# Reading a nanobody interface on a Leptospira DUF86 protein

The nanobody covers a surface of helices and connecting loops on a DUF86 domain-containing protein from Leptospira, where nonpolar side chains lie among polar and charged ones.

Target sequence: MPRDIIVLIEDILKAIDEIFEFVNDITDLNQYRNDVLRKRAVERNLEIIGEVVKKIPDSIKFKNPDVEWRQIAGLRDFIAHGYFEIDDEIIWNTVQVHLKPFRERIKLIQNQV

Starting nanobody: EVQLVESGGGLVQPGRSLTLSCAASGFTFIPGGMGWYRQAPGKQRELVAAIGNRRTKYADSVKGRFTISRDNAKNSIYLQMNSLRPEDTALYYCARSVDPTSLDSFDYWGQGTQVTVSS

Backbone model:
Amino acid sequence: MPRDIIVLIEDILKAIDEIFEFVNDITDLNQYRNDVLRKRAVERNLEIIGEVVKKIPDSIKFKNPDVEWRQIAGLRDFIAHGYFEIDDEIIWNTVQVHLKPFRERIKLIQNQV
Amino acid sequence: EVQLVESGGGLVQPGRSLTLSCAASGFTFIPGGMGWYRQAPGKQRELVAAIGNRRTKYADSVKGRFTISRDNAKNSIYLQMNSLRPEDTALYYCARSVDPTSLDSFDYWGQGTQVTVSS
């Protein structure tokens, strides 16, 4: 597989693992909501994930059609343009419920390349 | 593909209630905008209710009787339908947008669940 896809996958995994580190001592939504520095760090890494996913080859995305690639690729736009409309609860819930399953899926894709 | 699965339809008497459910399958990352449409025989599909990040929208014909709600952890929406009338009889479709703020533009559609209101 091309070196670029390996780097892209590693960048996604790194961004995810950093999010876990940013929030590792935050225990609930109210604590998250009030920690502006951690919120901005999480949001920035979600935007990075979106930008990297835009660069993932269509051949990989086609092999994994149950992943909502279009939404992930649009994360920067959703966060930047919907800033006052994106609820902190949605971001917190994504981190708590969806990010680990997504990470495991990216690990499986890593094994395919 | 990400798929939408509706459930909860059935045959009910007028004045009764039903709750419809819709779940997005696959690996969704954040909740998208979601909504309910319905299509009665011989009629065009119409919006019933939609829910985005901070806003909801209802068709005038259902305001006060139907309530849309969302479970963000499950990427699911619900439609509580109270005081059902024969004119609510339709195939009810779930719709989803990748944009979490969208109330009027949808990318995915379910197969539909039938609601029949009759004596």

All structures and outcomes here come from computation, with no affinity measured. Numbering is sequential along each chain and follows no antibody scheme. Each step edits the binder, starting from the baseline, the best design so far.

## The CDR1 groove and the CDR2 edge

Problem 1. Binder F27 pairs its backbone with target D66 and E68 and lies against V67, P101 and R105. Binder F29 fills a groove of target L46, I72, L75, T94, L99 and F102, while R54 in CDR2 hydrogen-bonds to the backbone of target F84. What follows from F27->Y, F29->V and R54->L?

Solution. The combination is predicted to be beneficial and becomes the baseline. Y27 keeps the old contacts and adds target F102. V29 retains target I72, L75, L99 and F102 and a backbone hydrogen bond to T94. L54 trades its hydrogen bond for contact with target D87. Nearby, binder T28 gains target E68 and Q71, and binder P31 moves from target I90 to H98. CDR1 may sit better, though no edit can be credited alone.

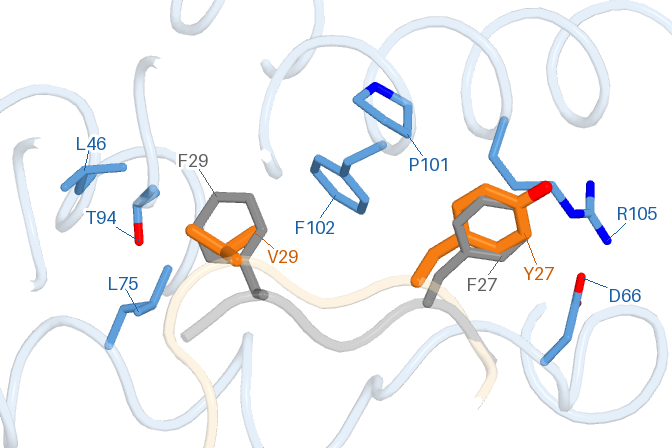
F29->V and F27->Y, with old side chains gray, new ones orange, and target residues, including D66, L75 and F102, blue. Dashes in these pictures mark polar contacts in a single prediction; the text counts only contacts that most of the models share.

Problem 2. Binder V29 touches target I72, L75, L99 and F102. How does V29->F fare alone?

Solution. It is predicted to be deleterious, and the binder cannot be placed reliably. Phenylalanine fitted the starting design, so the preference for valine may depend on how the edited loop sits.

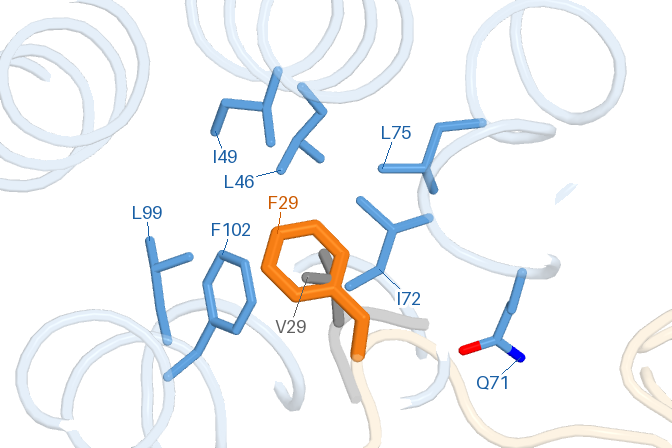
V29->F among target L46, I72, L75, L99 and F102.

Problem 3. Binder G32 grazes target Q71, binder L54 rests on target D87, and binder D99 brushes target F78. What do G32->Y, L54->I and D99->S do?

Solution. Together they are predicted to be deleterious, leaving the binding geometry uncertain. A ring replacing glycine could disturb CDR1, but its effect is not isolated.

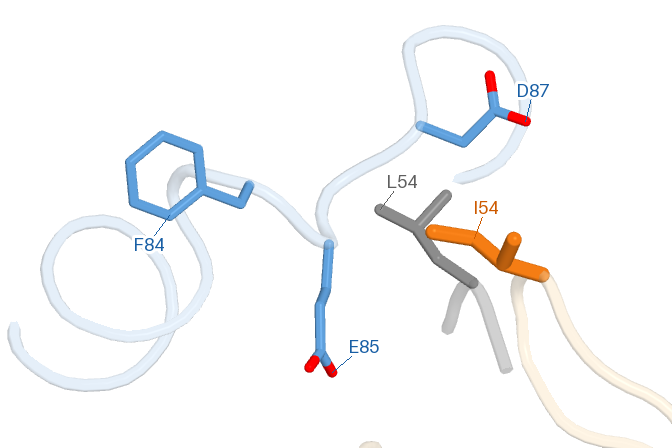
L54->I beside target F84, E85 and D87.

Problem 4. Binder T28 hydrogen-bonds to target Q71 and touches E68 and H98. What is expected of T28->H?

Solution. The edit is predicted to be strongly deleterious, and no dependable complex emerges. Histidine can form hydrogen bonds, but its larger ring probably cannot reproduce threonine's short reach.

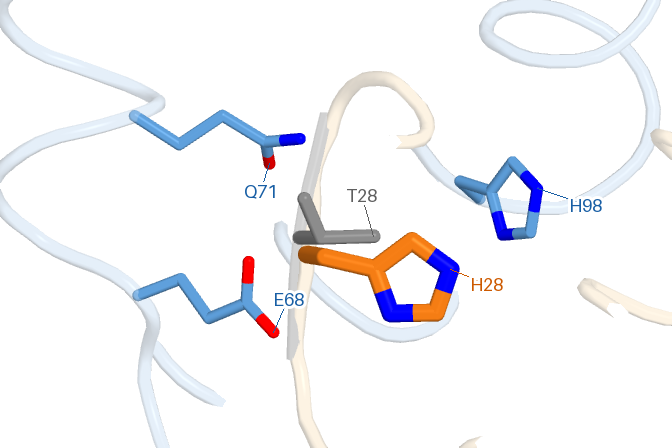
T28->H with target E68, Q71 and H98.

## Contacts across the CDR loops

Problem 5. Binder Y27 lies against target D66, V67, P101, F102 and R105. In CDR3, S97 skims target Q71, and binder V98 contacts target R70 and Q71. How do Y27->V, S97->I and V98->F compare with the baseline?

Solution. This set is predicted to be strongly deleterious, with no trustworthy placement. Valine probably cannot span the surface that tyrosine covers, and the larger CDR3 residues may add crowding.

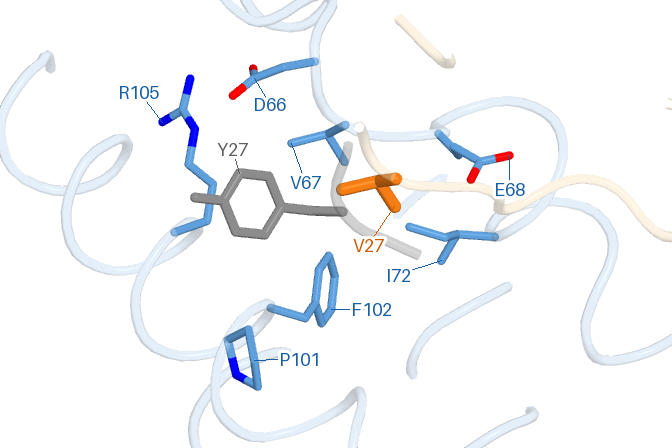
Y27->V, overlaid on the earlier pose, near target D66, V67, P101, F102 and R105.

Problem 6. Binder T28 meets target E68, Q71 and H98. Binder N53 hydrogen-bonds to the backbone of target E85 and touches D87 and I90, while binder P100 rests on target F78. What about T28->K, N53->V and P100->M?

Solution. They are predicted to be strongly deleterious, and the new contacts are unresolved. Lysine's length, valine's lack of a polar group or the loss of proline's rigidity could each contribute.

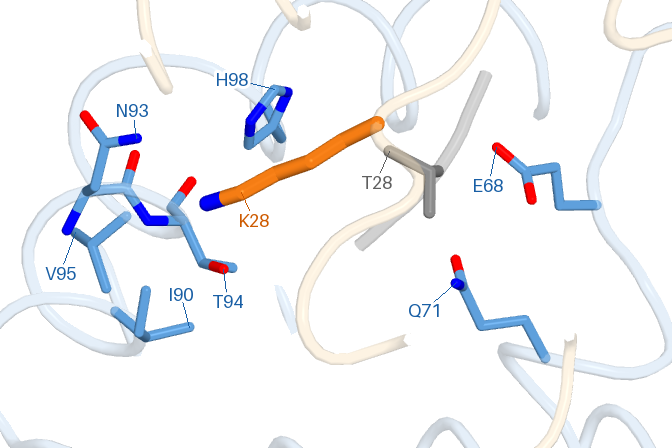
T28->K, placed on the earlier pose, near target E68, Q71, T94 and H98.

Problem 7. Binder T28 and N53 hydrogen-bond to target Q71 and E85, respectively, and binder D99 grazes target F78. What comes of T28->N, N53->M and D99->Y?

Solution. The step is predicted to be strongly deleterious and gives no convincing arrangement. Altering hydrogen-bonding side chains in both CDR1 and CDR2 may be responsible, though tyrosine could also interfere.

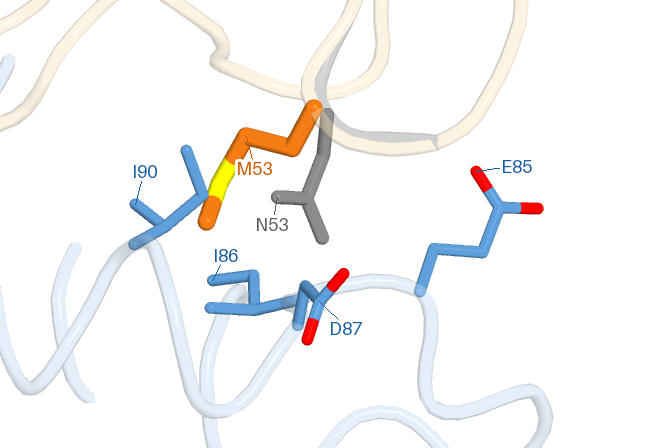
N53->M, superimposed on the earlier pose, beside target E85, I86, D87 and I90.

Problem 8. Binder Y27 and V29 both touch target F102, while binder T101 has no consistent partner. What is the effect of Y27->F, V29->F and T101->D?

Solution. These edits are predicted to be strongly deleterious, and the binder's position is unclear. Restoring both phenylalanines may undo the fit of CDR1, with an unknown contribution from aspartate.

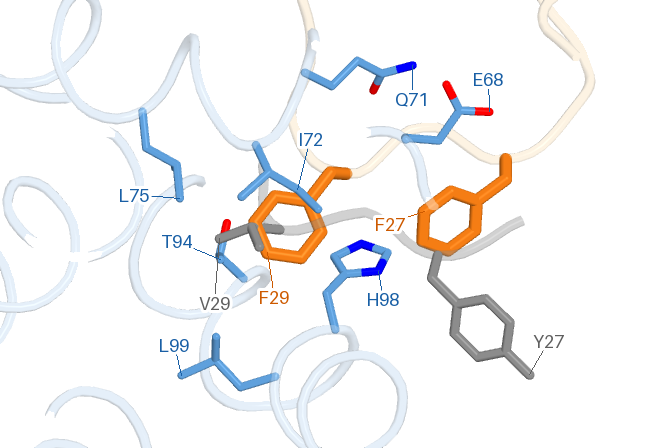
V29->F and Y27->F with target E68, Q71, I72, L75 and L99.

Problem 9. Binder G32 makes only glancing contact with target Q71. How does G32->N fare?

Solution. Asparagine is predicted to be deleterious, with no reliable binding mode. The sparse contacts do not explain this; the loop may need glycine's small size or flexibility.

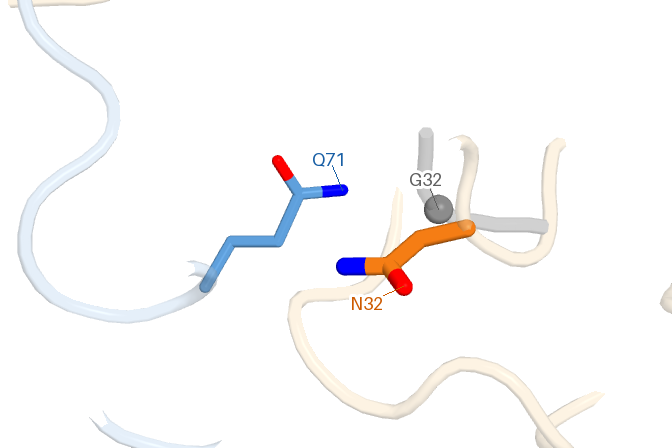
G32->N near target Q71.

Problem 10. Binder Y27 covers target D66, V67, P101, F102 and R105. What happens when Y27->F removes its hydroxyl?

Solution. This edit alone is predicted to be strongly deleterious, and the complex becomes uncertain. The hydroxyl appears important, although Y27's modelled hydrogen bonds to the target use only its backbone. It might help position the ring.

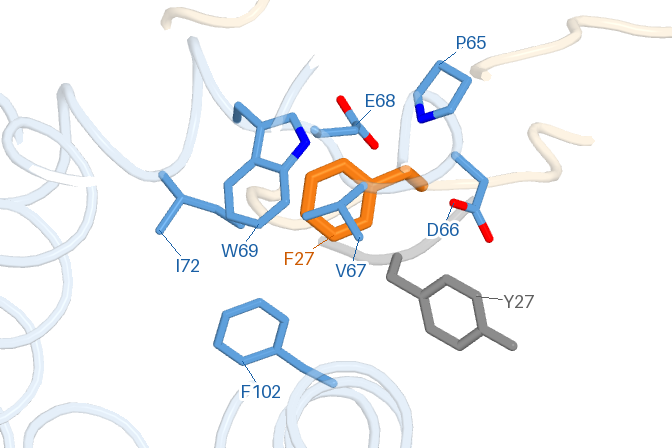
Y27->F, laid over the earlier pose, near target D66, V67, E68 and F102.

Problem 11. Binder L54 touches target D87, binder D99 brushes target F78, and binder T101 lacks a steady contact. What do L54->K, D99->S and T101->I do?

Solution. Predicted to be beneficial as a group, all three enter the baseline. K54 stays against target D87, S99 settles onto target F78, and I101 reaches target F84. Lysine may complement the acidic loop while isoleucine adds nonpolar contact. D99->S also appeared in step 3, a reminder that a group's outcome does not judge each member.

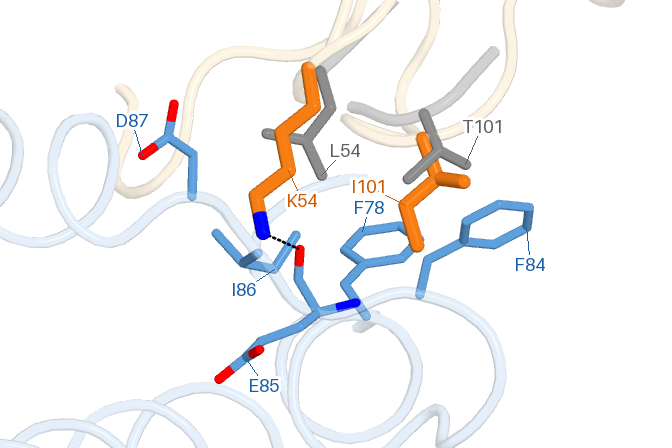
L54->K and T101->I with target F78, F84, E85 and D87.

## The groove and its polar rim

Problem 12. Binder T28 now hydrogen-bonds to target E68 and Q71 and touches H98. What follows from T28->A?

Solution. Alanine is predicted to be deleterious. It still touches target E68 but loses the hydrogen bonds and the H98 contact. Binder N53 also loses contact with target I86 and its hydrogen bond to D87. Small size alone seems insufficient without threonine's hydroxyl.

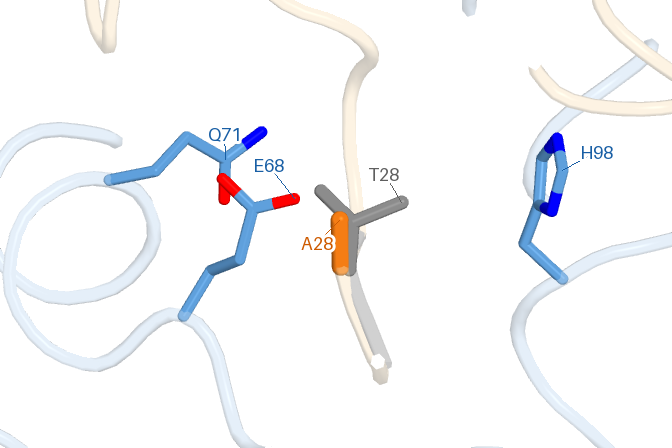
T28->A beside target E68, Q71 and H98.

Problem 13. Binder V29 sits among target I72, L75, L99 and F102. How does V29->Y compare?

Solution. With tyrosine, the effect is predicted to be strongly deleterious, and no credible placement results. It probably adds the cost of burying a hydroxyl to the bulk seen with phenylalanine.

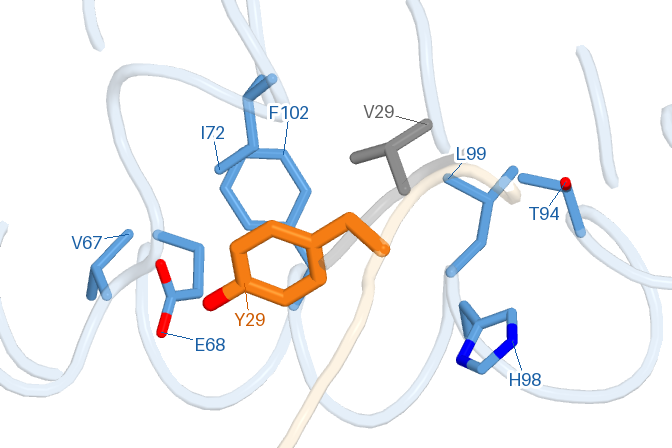
V29->Y among target I72, T94, L99 and F102.

Problem 14. Binder Y27 and V29 share target F102, and binder K54 meets target D87. What is expected of Y27->F, V29->F and K54->R?

Solution. Returning to these starting residues is predicted to be strongly deleterious, leaving the interface unresolved. Steps 2 and 10 implicate the CDR1 edits; arginine's share is unknown.

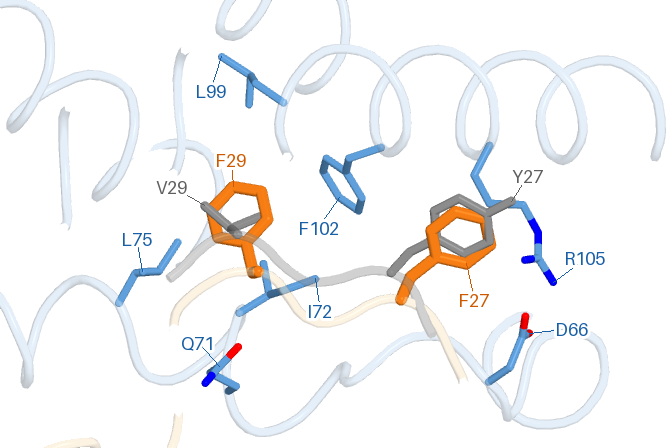
V29->F and Y27->F with target D66, I72, L75, F102 and R105.

## CDR2 and the neighbouring CDR1 contacts

Problem 15. Binder G52, in CDR2, makes no lasting contact with the target. What does G52->A do?

Solution. The added methyl is predicted to be beneficial and joins the baseline. A52 has no steady partner either, while binder N53 loses target I90 and binder I101 loses target F84. The contacts do not explain the gain; alanine may steady the loop.

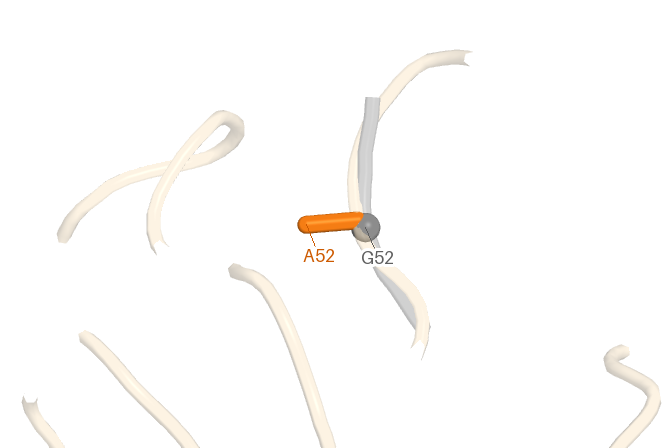
G52->A, with no target residue close enough to draw.

Problem 16. Binder Y27 contacts target D66, V67, P101, F102 and R105, binder G32 has no regular partner, and binder K54 touches target D87. What about Y27->F, G32->P and K54->R?

Solution. The trio is predicted to be strongly deleterious. F27 keeps the backbone pairing but loses target F102, P32 grazes target Q71, and R54 retains target D87. Binder T28 loses its hydrogen bond to target E68, and binder P31 returns from target H98 to I90. This suggests that CDR1 slips toward its starting arrangement.

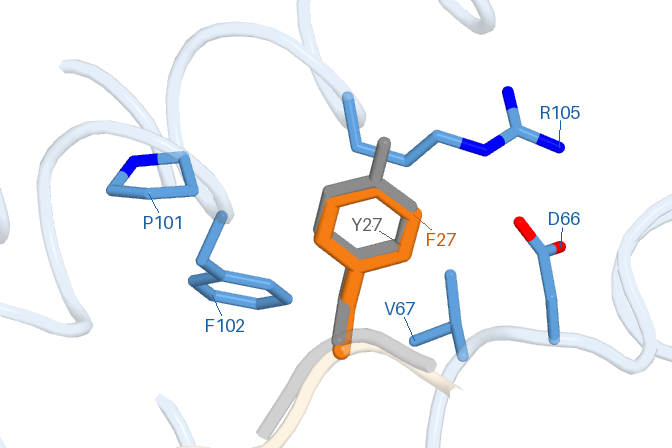
Y27->F with target D66, V67, P101, F102 and R105.

Problem 17. Binder Y27 pairs its backbone with target D66 and E68 and lies against V67, P101, F102 and R105. How does Y27->E fare?

Solution. Glutamate is predicted to be strongly deleterious. The backbone pairing disappears, and E27 only brushes target E68 and H98. The binder shifts, bringing its I30 and N53 against target F78 and its I101 against target H81. Losing the ring and placing negative charge near acidic residues probably both matter.

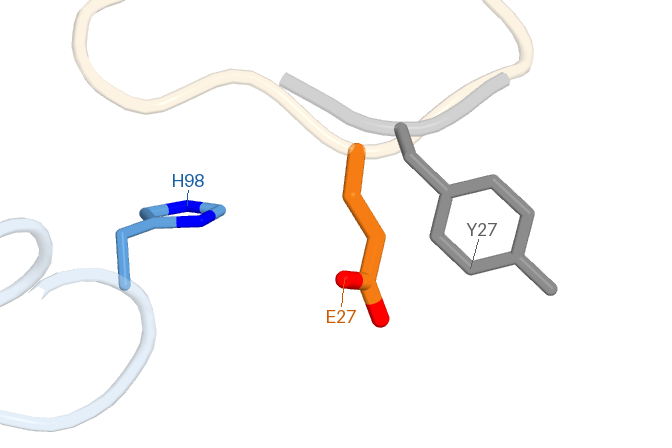
Y27->E near target H98, with the old binder overlaid on the new pose.

Problem 18. With A52 in the baseline, binder V29 still contacts target I72, L75, L99 and F102. What does V29->Y do here?

Solution. Again it is predicted to be strongly deleterious, without a dependable complex. The groove apparently remains ill suited to a large ring with a polar tip.

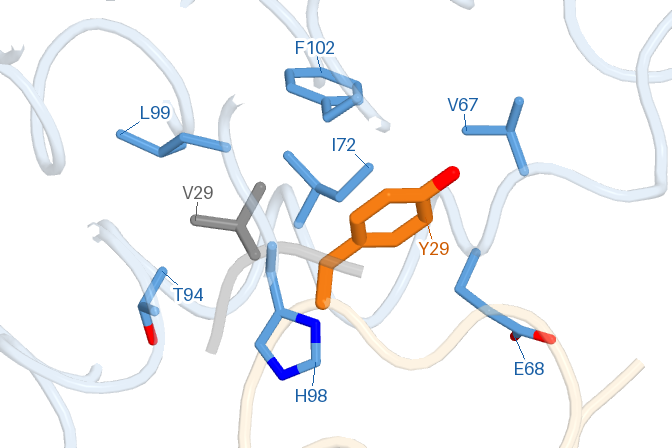
V29->Y beside target V67, I72, H98, L99 and F102.

## The whole interface

The best design comes from step 15 and carries F27->Y, F29->V, G52->A, R54->K, D99->S and T101->I. Together these edits are predicted to be strongly beneficial relative to the start, and the interface is modelled with confidence.

Final nanobody: EVQLVESGGGLVQPGRSLTLSCAASGYTVIPGGMGWYRQAPGKQRELVAAIANKRTKYADSVKGRFTISRDNAKNSIYLQMNSLRPEDTALYYCARSVSPISLDSFDYWGQGTQVTVSS

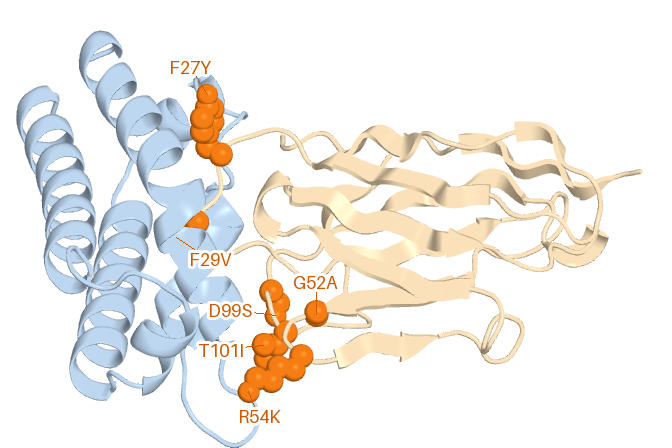
The final complex, with the target pale blue, the binder pale orange, and side chains that differ from the start as orange spheres.

The predictions favor an interface carried by CDR1: tyrosine at 27 against target P101, F102 and R105, with its backbone paired to D66 and E68; threonine at 28 hydrogen-bonding to target E68; and compact, nonpolar valine at 29 among target I72, L75, L99 and F102. Single edits also support glycine at binder position 32 and alanine at 52.

Binder K54, S99 and I101 are favored only as a group. Binder N53 hydrogen-bonds to the backbones of target E85 and D87, and binder R96 and D107 form salt bridges with target E68 and R70, respectively, though none is tested alone.

For predicted binding, avoid replacing binder Y27, even with phenylalanine, exchanging T28 for alanine or a bulky residue, or putting an aromatic ring at position 29.